A tyrosine on a helix near the C terminus marked the binding site of the target, a pentaxin from Ciona savignyi. Beside that helix ran a largely hydrophobic β-strand, with arginines at its far end. The starting design was a 67-residue minibinder.

Target sequence: MTSNIDLNVDGSLVTAFVVYRLDSFPGGHEHFQNGLFGNDNFGWDKFVCFTTRKDLLISGVDSANKHIKLSTFLNTTNPSSIGTWKVLSVQWNVNAPGYSSVWYNGKLLARFSSYAVEADTKVALGDVSTFHNVPLNGAIGEFVMYRNRYITDSSMIKHHEYFMKKWKISE

Starting design: MKVRVVIFDDNLSEDDLSLLKEALDVVEETIIESVKVIEKDGEKFIRYRLRDEDGKIRTRDRPRSKD

Predicted structure:
Amino acid sequence: MTSNIDLNVDGSLVTAFVVYRLDSFPGGHEHFQNGLFGNDNFGWDKFVCFTTRKDLLISGVDSANKHIKLSTFLNTTNPSSIGTWKVLSVQWNVNAPGYSSVWYNGKLLARFSSYAVEADTKVALGDVSTFHNVPLNGAIGEFVMYRNRYITDSSMIKHHEYFMKKWKISE
Amino acid sequence: MKVRVVIFDDNLSEDDLSLLKEALDVVEETIIESVKVIEKDGEKFIRYRLRDEDGKIRTRDRPRSKD
């Protein structure tokens, strides 16, 4: 299920938190499954989903070519596990290449570069866009987005601790 | 359970989590499109831009300076 939230995201500094649960990886889309959220306009902006190999996929846009999507595959503590509530957050920071970050259950998973600056007025929840049809087979408990705000590592940890306590997430 | 969506559009505050908790506690609407700290005559207020299920938008200001 998607939620059509009309957002003017300027794209240069955006931090999103999602509390989610995955229920299955049923297939369907050739490369992508279980979209958590996004405003992907043909690979030009921000989204988070999983791959057919159950890896976490976080979008990015090459600085020289807006058509290139960057994937981050994480050898991690299991963001793709089924049946439990989880907290994931991503900070896209175009002005500091290499300092964008992804966090899972209170831990920094990776840093990456993002050049995703195009703003889309709509963010889908439970998909990567309002039209790609990469539906979440699971649930979203909460979604929070910060625009034009730098979220420090300390604040990331505190936000995750808050959501983990609220949703009784121990791992 | 309803999905809570909160969008912050203010880069001036160091109290991001406090602002989030207050918004979730005080505002009943599912969609909070904007949370900003503003000043009126030297006093700080929190300004919420809220969207209801019919897509109507309203603005709500609340004093911030209370402990």

All structures and shifts in binding described here were computed by a model that evaluated predicted interfaces, and none was measured. At the start, the binder's first strand paired through its backbone with target Phe143, Met145 and Arg147. Binder Leu17, Lys21 and Leu24 lay against the helical tyrosine, Tyr162, while binder Asp9 and Asp16 formed salt bridges with target Arg147 and Arg149, respectively. Each mutant was compared with the working design, the best obtained up to that point.

The mutant K2R, V5I, L17M ranked lower than the starting design. Binder Leu17, in the loop before the helix, had rested against target Lys158, His159 and Tyr162, whereas Lys2 and Val5 made only marginal contact. The mutant could not be placed with confidence. A flexible methionine may have filled the helical surface less well than leucine, although the changes were not separated.

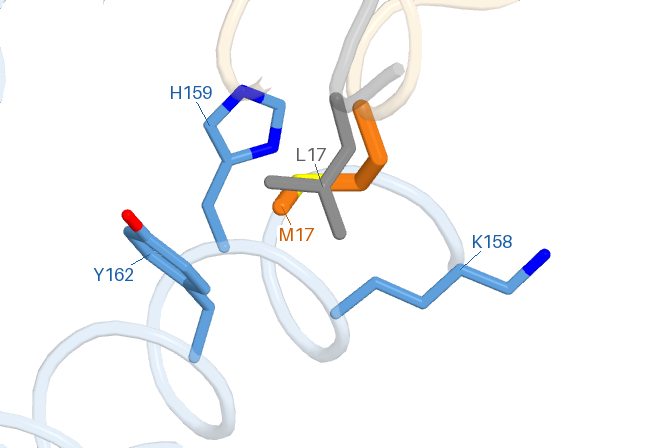
L17M beside target Lys158, His159 and Tyr162, with the old side chain in gray, the new one in orange and target residues in blue. In every panel, a dashed line is a polar contact in that particular model; the discussion ignores those that don't recur across predictions.

With D9G, L20Y and R51A, predicted affinity decreased, and no reliable binding mode emerged. Glycine removed the carboxylate that had paired with target Arg147, and glycine also tends to weaken strands. Tyrosine put a large ring on the binder helix where Leu20 had fitted against target Val144 and Phe163. Either could have been costly, while binder Arg51 had only grazed target Asp6.

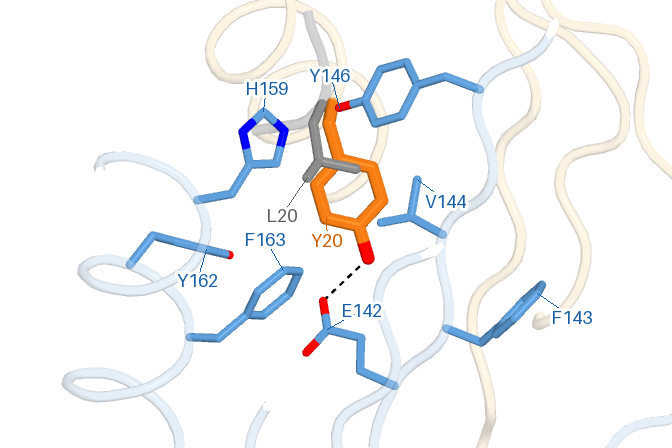
L20Y among target Val144, Tyr146, His159, Tyr162 and Phe163.

V5F, L17I and E28T together ranked far lower, leaving the complex uncertain. Binder Val5, on the pairing strand, had sat just within reach of target Ile5, Leu125 and Phe143, where a phenyl ring may have been too bulky. Isoleucine at position 17 kept leucine's hydrophobicity but altered its branching. Binder Glu28 had made no lasting contact.

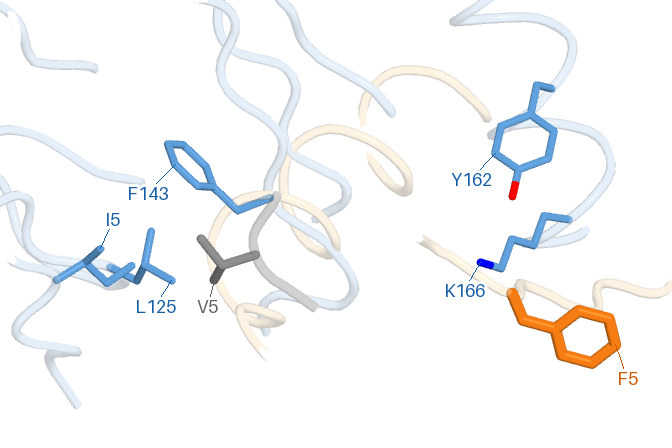
V5F, laid onto the earlier design's pose, near target Ile5, Leu125 and Phe143.

The pair S13N and R51E was expected to reduce affinity and gave no dependable pose. Binder Ser13, in a loop, had only brushed target Arg149, so the contacts explained little. Charge reversal at position 51, on the binder's third strand, might have caused repulsion from target Asp6 or disturbed the binder's own fold.

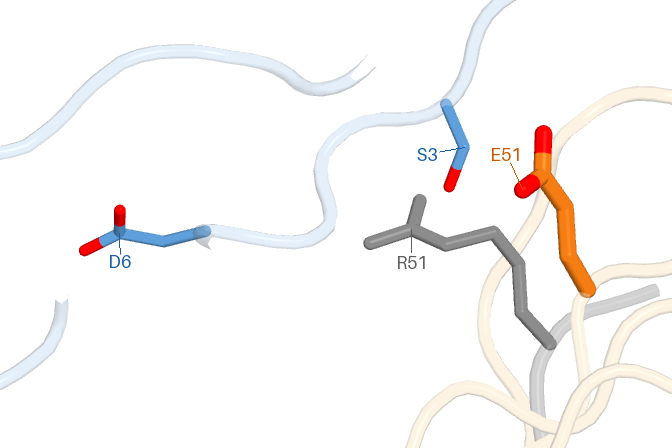
R51E near target Ser3 and Asp6.

Predicted affinity decreased for D16S with L17P, and the binder's position became doubtful. Serine could not reproduce the salt bridge from binder Asp16 to target Arg149. Proline removed the leucine that had lain on the target helix and restricted the loop backbone, so the neighboring changes plausibly disrupted charged and hydrophobic contacts together.

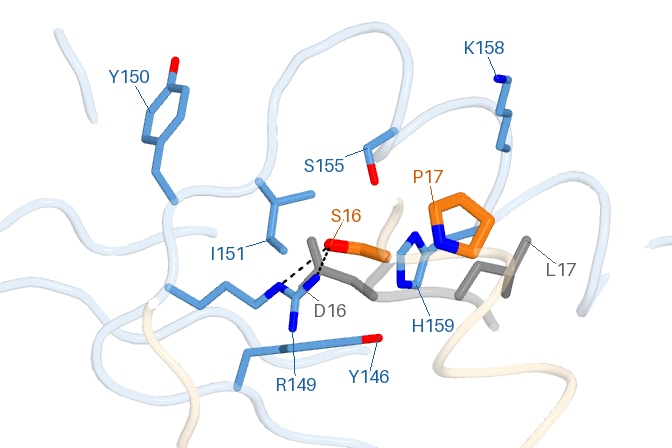
D16S and L17P near target Tyr146, Arg149, Lys158 and His159.

The combination R4F, S13Q, L19Y ranked lower, again without a trustworthy complex. Binder Arg4 had bonded to target Phe143 through its backbone, which phenylalanine could in principle also do. Ser13 was peripheral, and helical Leu19 had no persistent contact with the target. The original contacts therefore offered no clear explanation.

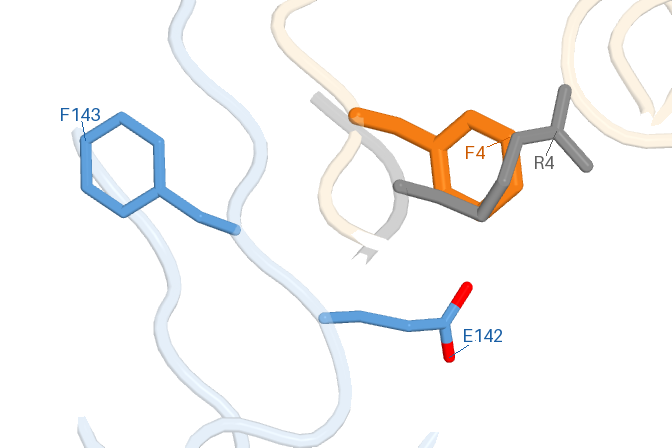
R4F beside target Glu142 and Phe143.

E14D with D16N left predicted affinity essentially unchanged. Binder position 14 made no stable contact with either acid. Asn16 still lay against target Tyr146 and replaced the salt bridge to Arg149 with a hydrogen bond and packing, suggesting that a neutral amide of similar size could serve here. The starting design remained the working design.

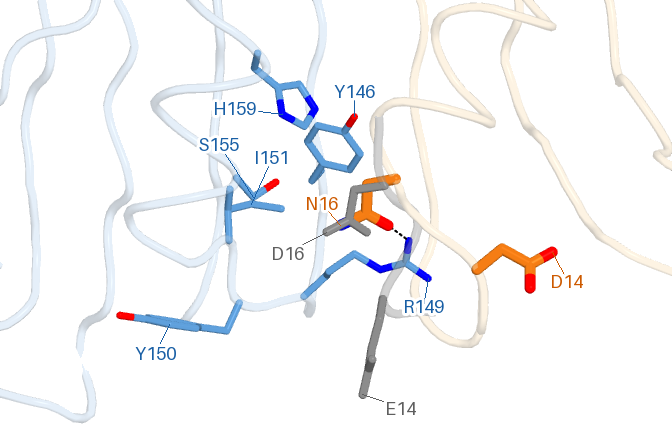
D16N and E14D near target Tyr146, Arg149 and His159.

The mutant V5H, E33Y ranked far lower and could not be docked convincingly. Histidine brought a polar ring toward the hydrophobic target residues Ile5, Leu125 and Phe143, while binder Glu33, on the second strand, had scarcely reached target Asp6. Isoleucine, phenylalanine and histidine at position 5 had all accompanied losses, consistent with limited room there, although none was tested alone.

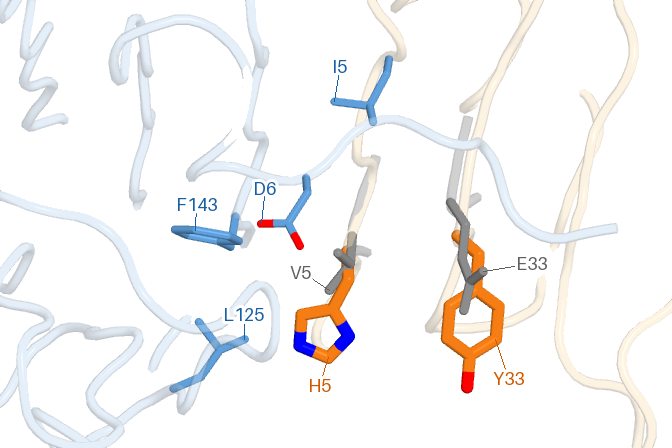
V5H and E33Y near target Ile5, Asp6, Leu125 and Phe143.

R4Y, I7V and F8W, all on the pairing strand, were expected to reduce affinity. Binder Ile7 had packed against target Leu7, Met145 and Arg147, and Phe8 against Val144 and Tyr146, while the backbones of Arg4 and Phe8 helped join the strands. No secure pose was found. Valine may have left a gap, or tryptophan may have crowded the pairing.

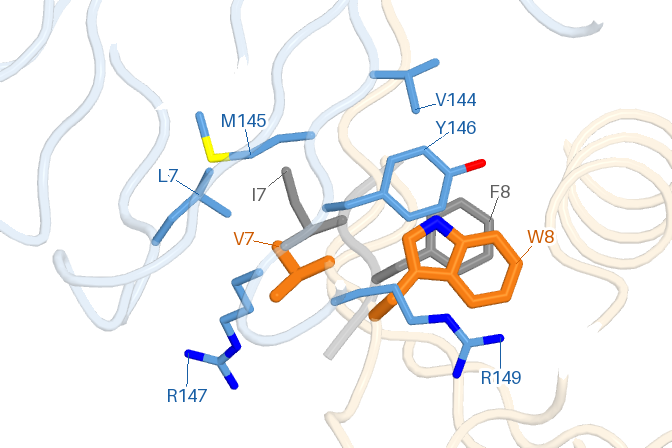
F8W and I7V against target Leu7, Val144, Met145, Tyr146 and Arg147.

For N11Q, L20Q and R51L, predicted affinity decreased sharply and the interface was unresolved. Binder Asn11 and Arg51 had been at the fringe of the site, but glutamine at position 20 introduced an amide where leucine had met target Val144 and Phe163. Together with the tyrosine mutant, this suggested a preference for an aliphatic side chain, though both mutants had also lost Arg51.

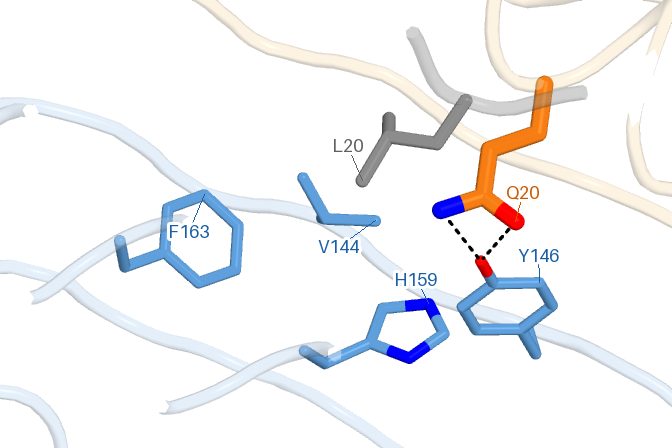
L20Q near target Val144, Tyr146, His159 and Phe163.

L12V with E14D ranked higher and became the working design. Neither loop position had previously held a steady contact. In a shifted pose, binder Asp14 packed against and hydrogen-bonded to target Tyr146, and Val12 lightly touched Tyr146 and Arg149. Binder Ile7 gained contact with target Ile5, while Asp16 gave up its Tyr146 packing and Arg149 salt bridge. Because E14D had brought no gain alongside D16N, its usefulness probably depended on the surrounding loop.

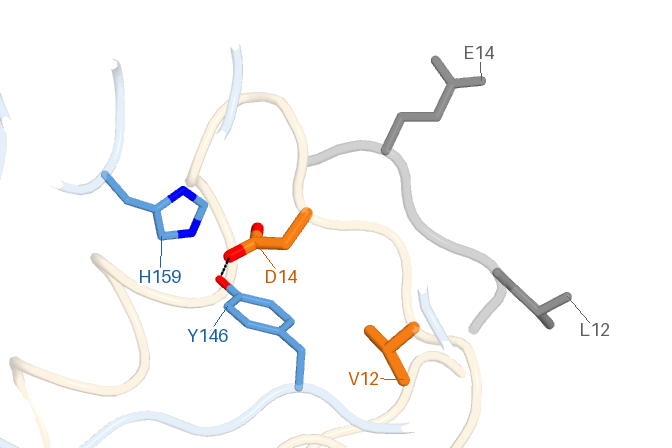
E14D and L12V near target Tyr146 and His159, with the old binder laid onto the new pose.

Predicted affinity increased with V6A, I46V and R64Y, and all were carried forward. Binder Ala6 kept the backbone bonds to target Phe143 and Met145, while positions 46 and 64 stayed off the interface. Binder Phe8 now paired backbone to backbone with target Arg147. Asp14 exchanged its hydrogen bond to Tyr146 for a salt bridge with Arg149 and packing on Ile151, and Ser13 lost a hydrogen bond to Arg149. The smaller alanine may have let the strands settle together, but its contribution was not isolated.

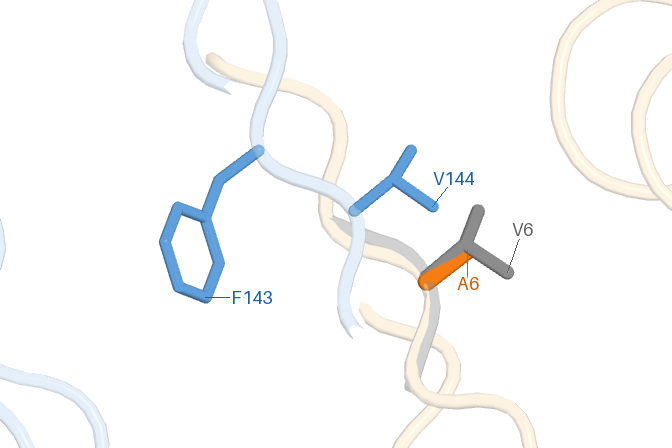
V6A beside target Phe143 and Val144.

The mutant D9N, D14P, D25Q ranked far lower than this working design and lacked a credible pose. Binder Asp14 had lain against target Tyr146, Ile151 and His159, paired with Arg149 and hydrogen-bonded to Ser155. Asp25, on the binder helix, had engaged Tyr162 and Lys166, and Asp9 had been loosely associated with Arg147. Removing these carboxylates probably weakened complementarity to the basic site, and proline may also have distorted the loop.

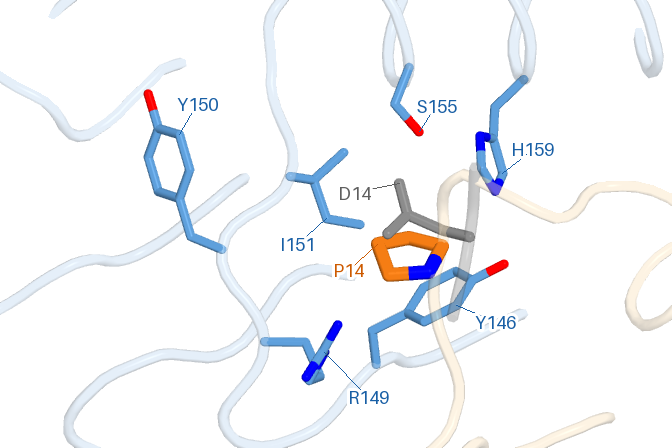
D14P near target Tyr146, Arg149, Ile151, Ser155 and His159.

V3N, A6I and D14M were expected to reduce affinity greatly, and the model settled on no firm arrangement. Asparagine made binder position 3 polar where valine had packed on target Met1 and Ile140, and isoleucine added bulk to the pairing strand. Methionine, like proline, could not supply the salt bridge or side-chain hydrogen bond of Asp14, a possible common cause of these losses.

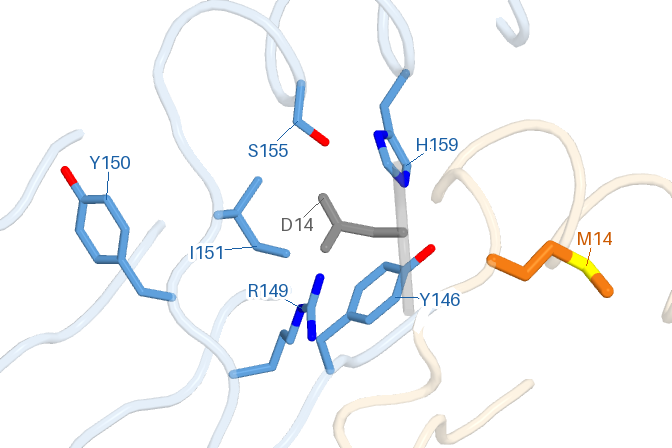
D14M, laid onto the earlier design's pose, near target Tyr146, Arg149, Ile151, Ser155 and His159.

With D25E, E43K and T59I, the design ranked higher, and this mutant became the working design. Binder Glu25 kept the hydrogen bond to target Tyr162 and added packing against it, although the salt bridge to Lys166 disappeared. The extra methylene may have suited the aromatic surface. Lys43 and Ile59, on the third and fourth strands, made no regular target contact, but indirect effects could not be excluded.

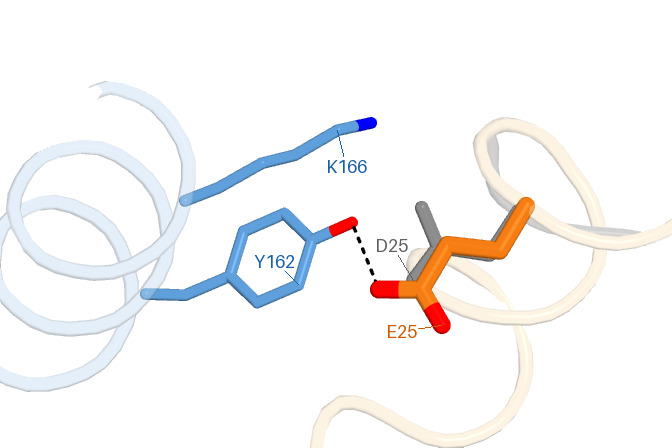
D25E beside target Tyr162 and Lys166.

Predicted affinity decreased markedly with T30Y, I32V and S65K. None of these binder positions contacted the target consistently, before or after. Elsewhere, binder Asn11 lost its backbone bond to target Arg147, Glu25 lost its packing on Tyr162, and Arg4 approached the like-charged Lys166. New contacts from binder Asp10 and Val12 to target Asn148 and Arg149 evidently did not compensate. The effect appeared indirect, perhaps transmitted through the binder's fold.

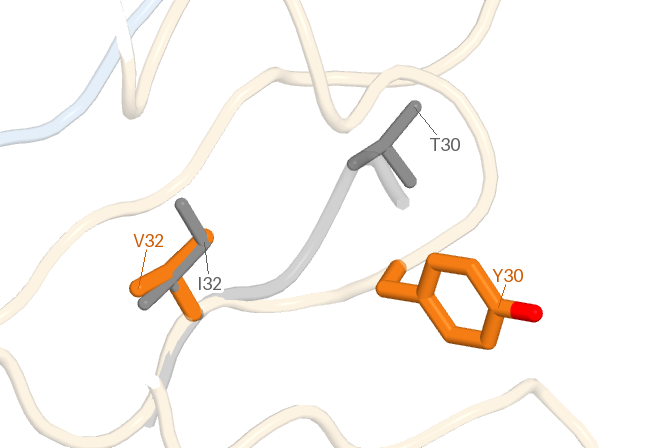
T30Y and I32V, with no target residue close enough to be drawn.

The mutant D16N, S65K, K66E ranked lower. Binder Asp16 no longer had a steady target contact, and neither did its replacement or positions 65 and 66. Nevertheless, the Asp9 salt bridge and Asn11 backbone bond to target Arg147 were lost, as was Leu17 packing on Tyr162, while binder Asp10, Val12 and Asp14 gained contacts around target Asn148 and Arg149. S65K was shared with the preceding mutant, but its role remained unproven.

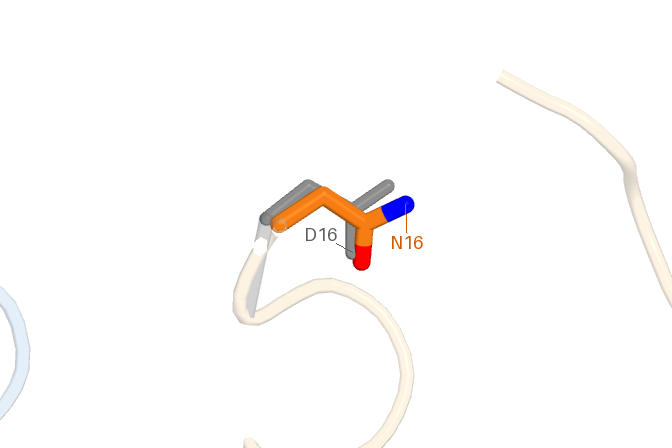
D16N, with no target residue near enough to be shown.

The best design overall thus carried V6A, L12V, E14D, D25E, E43K, I46V, T59I and R64Y. It ranked far higher than the starting design, and its interface was predicted with confidence.

Final design: MKVRVAIFDDNVSDDDLSLLKEALEVVEETIIESVKVIEKDGKKFVRYRLRDEDGKIRIRDRPYSKD

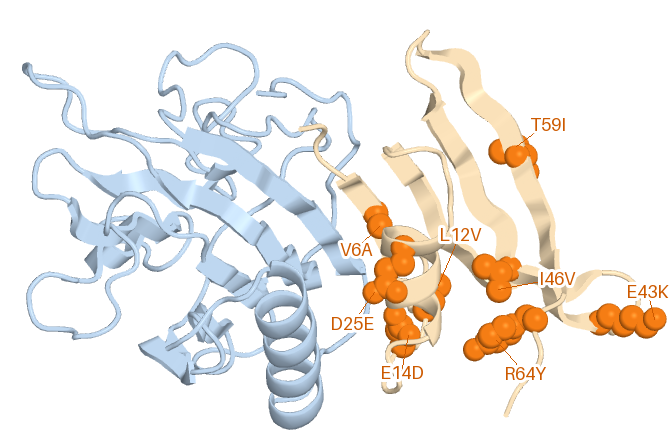
The whole final complex, with the target in pale blue, the binder in pale orange and side chains that differ from the start as orange spheres.

The predictions favored a binder that paired with the target strand from Gly141 to Arg147 through the backbone of residues 4, 6, 8 and 11. Small side chains suited binder positions 5 and 6, while Val3, Ile7 and Phe8 covered the strand's hydrophobic surface and Met1 reached target Trp85 and Trp167. On the target helix, the favored arrangement placed binder Leu17, Leu20, Lys21 and Leu24 around Tyr162, with Glu25 adding a hydrogen bond and packing. Acids suited the arginine end of the site, where binder Asp9 finally paired with Arg147, Asp15 paired with Arg149, and Asp14 lay against Tyr146.

The predictions disfavored mutants with larger residues at binder position 5, replacements of Leu17 or Leu20, or loss of the acid at 9 or 14. Even changes away from the target could unsettle the modelled interface. Since every mutant combined changes, these preferences remained inferences, but together they pointed to an uncrowded strand pairing, aliphatic packing around Tyr162 and carboxylates facing the arginines.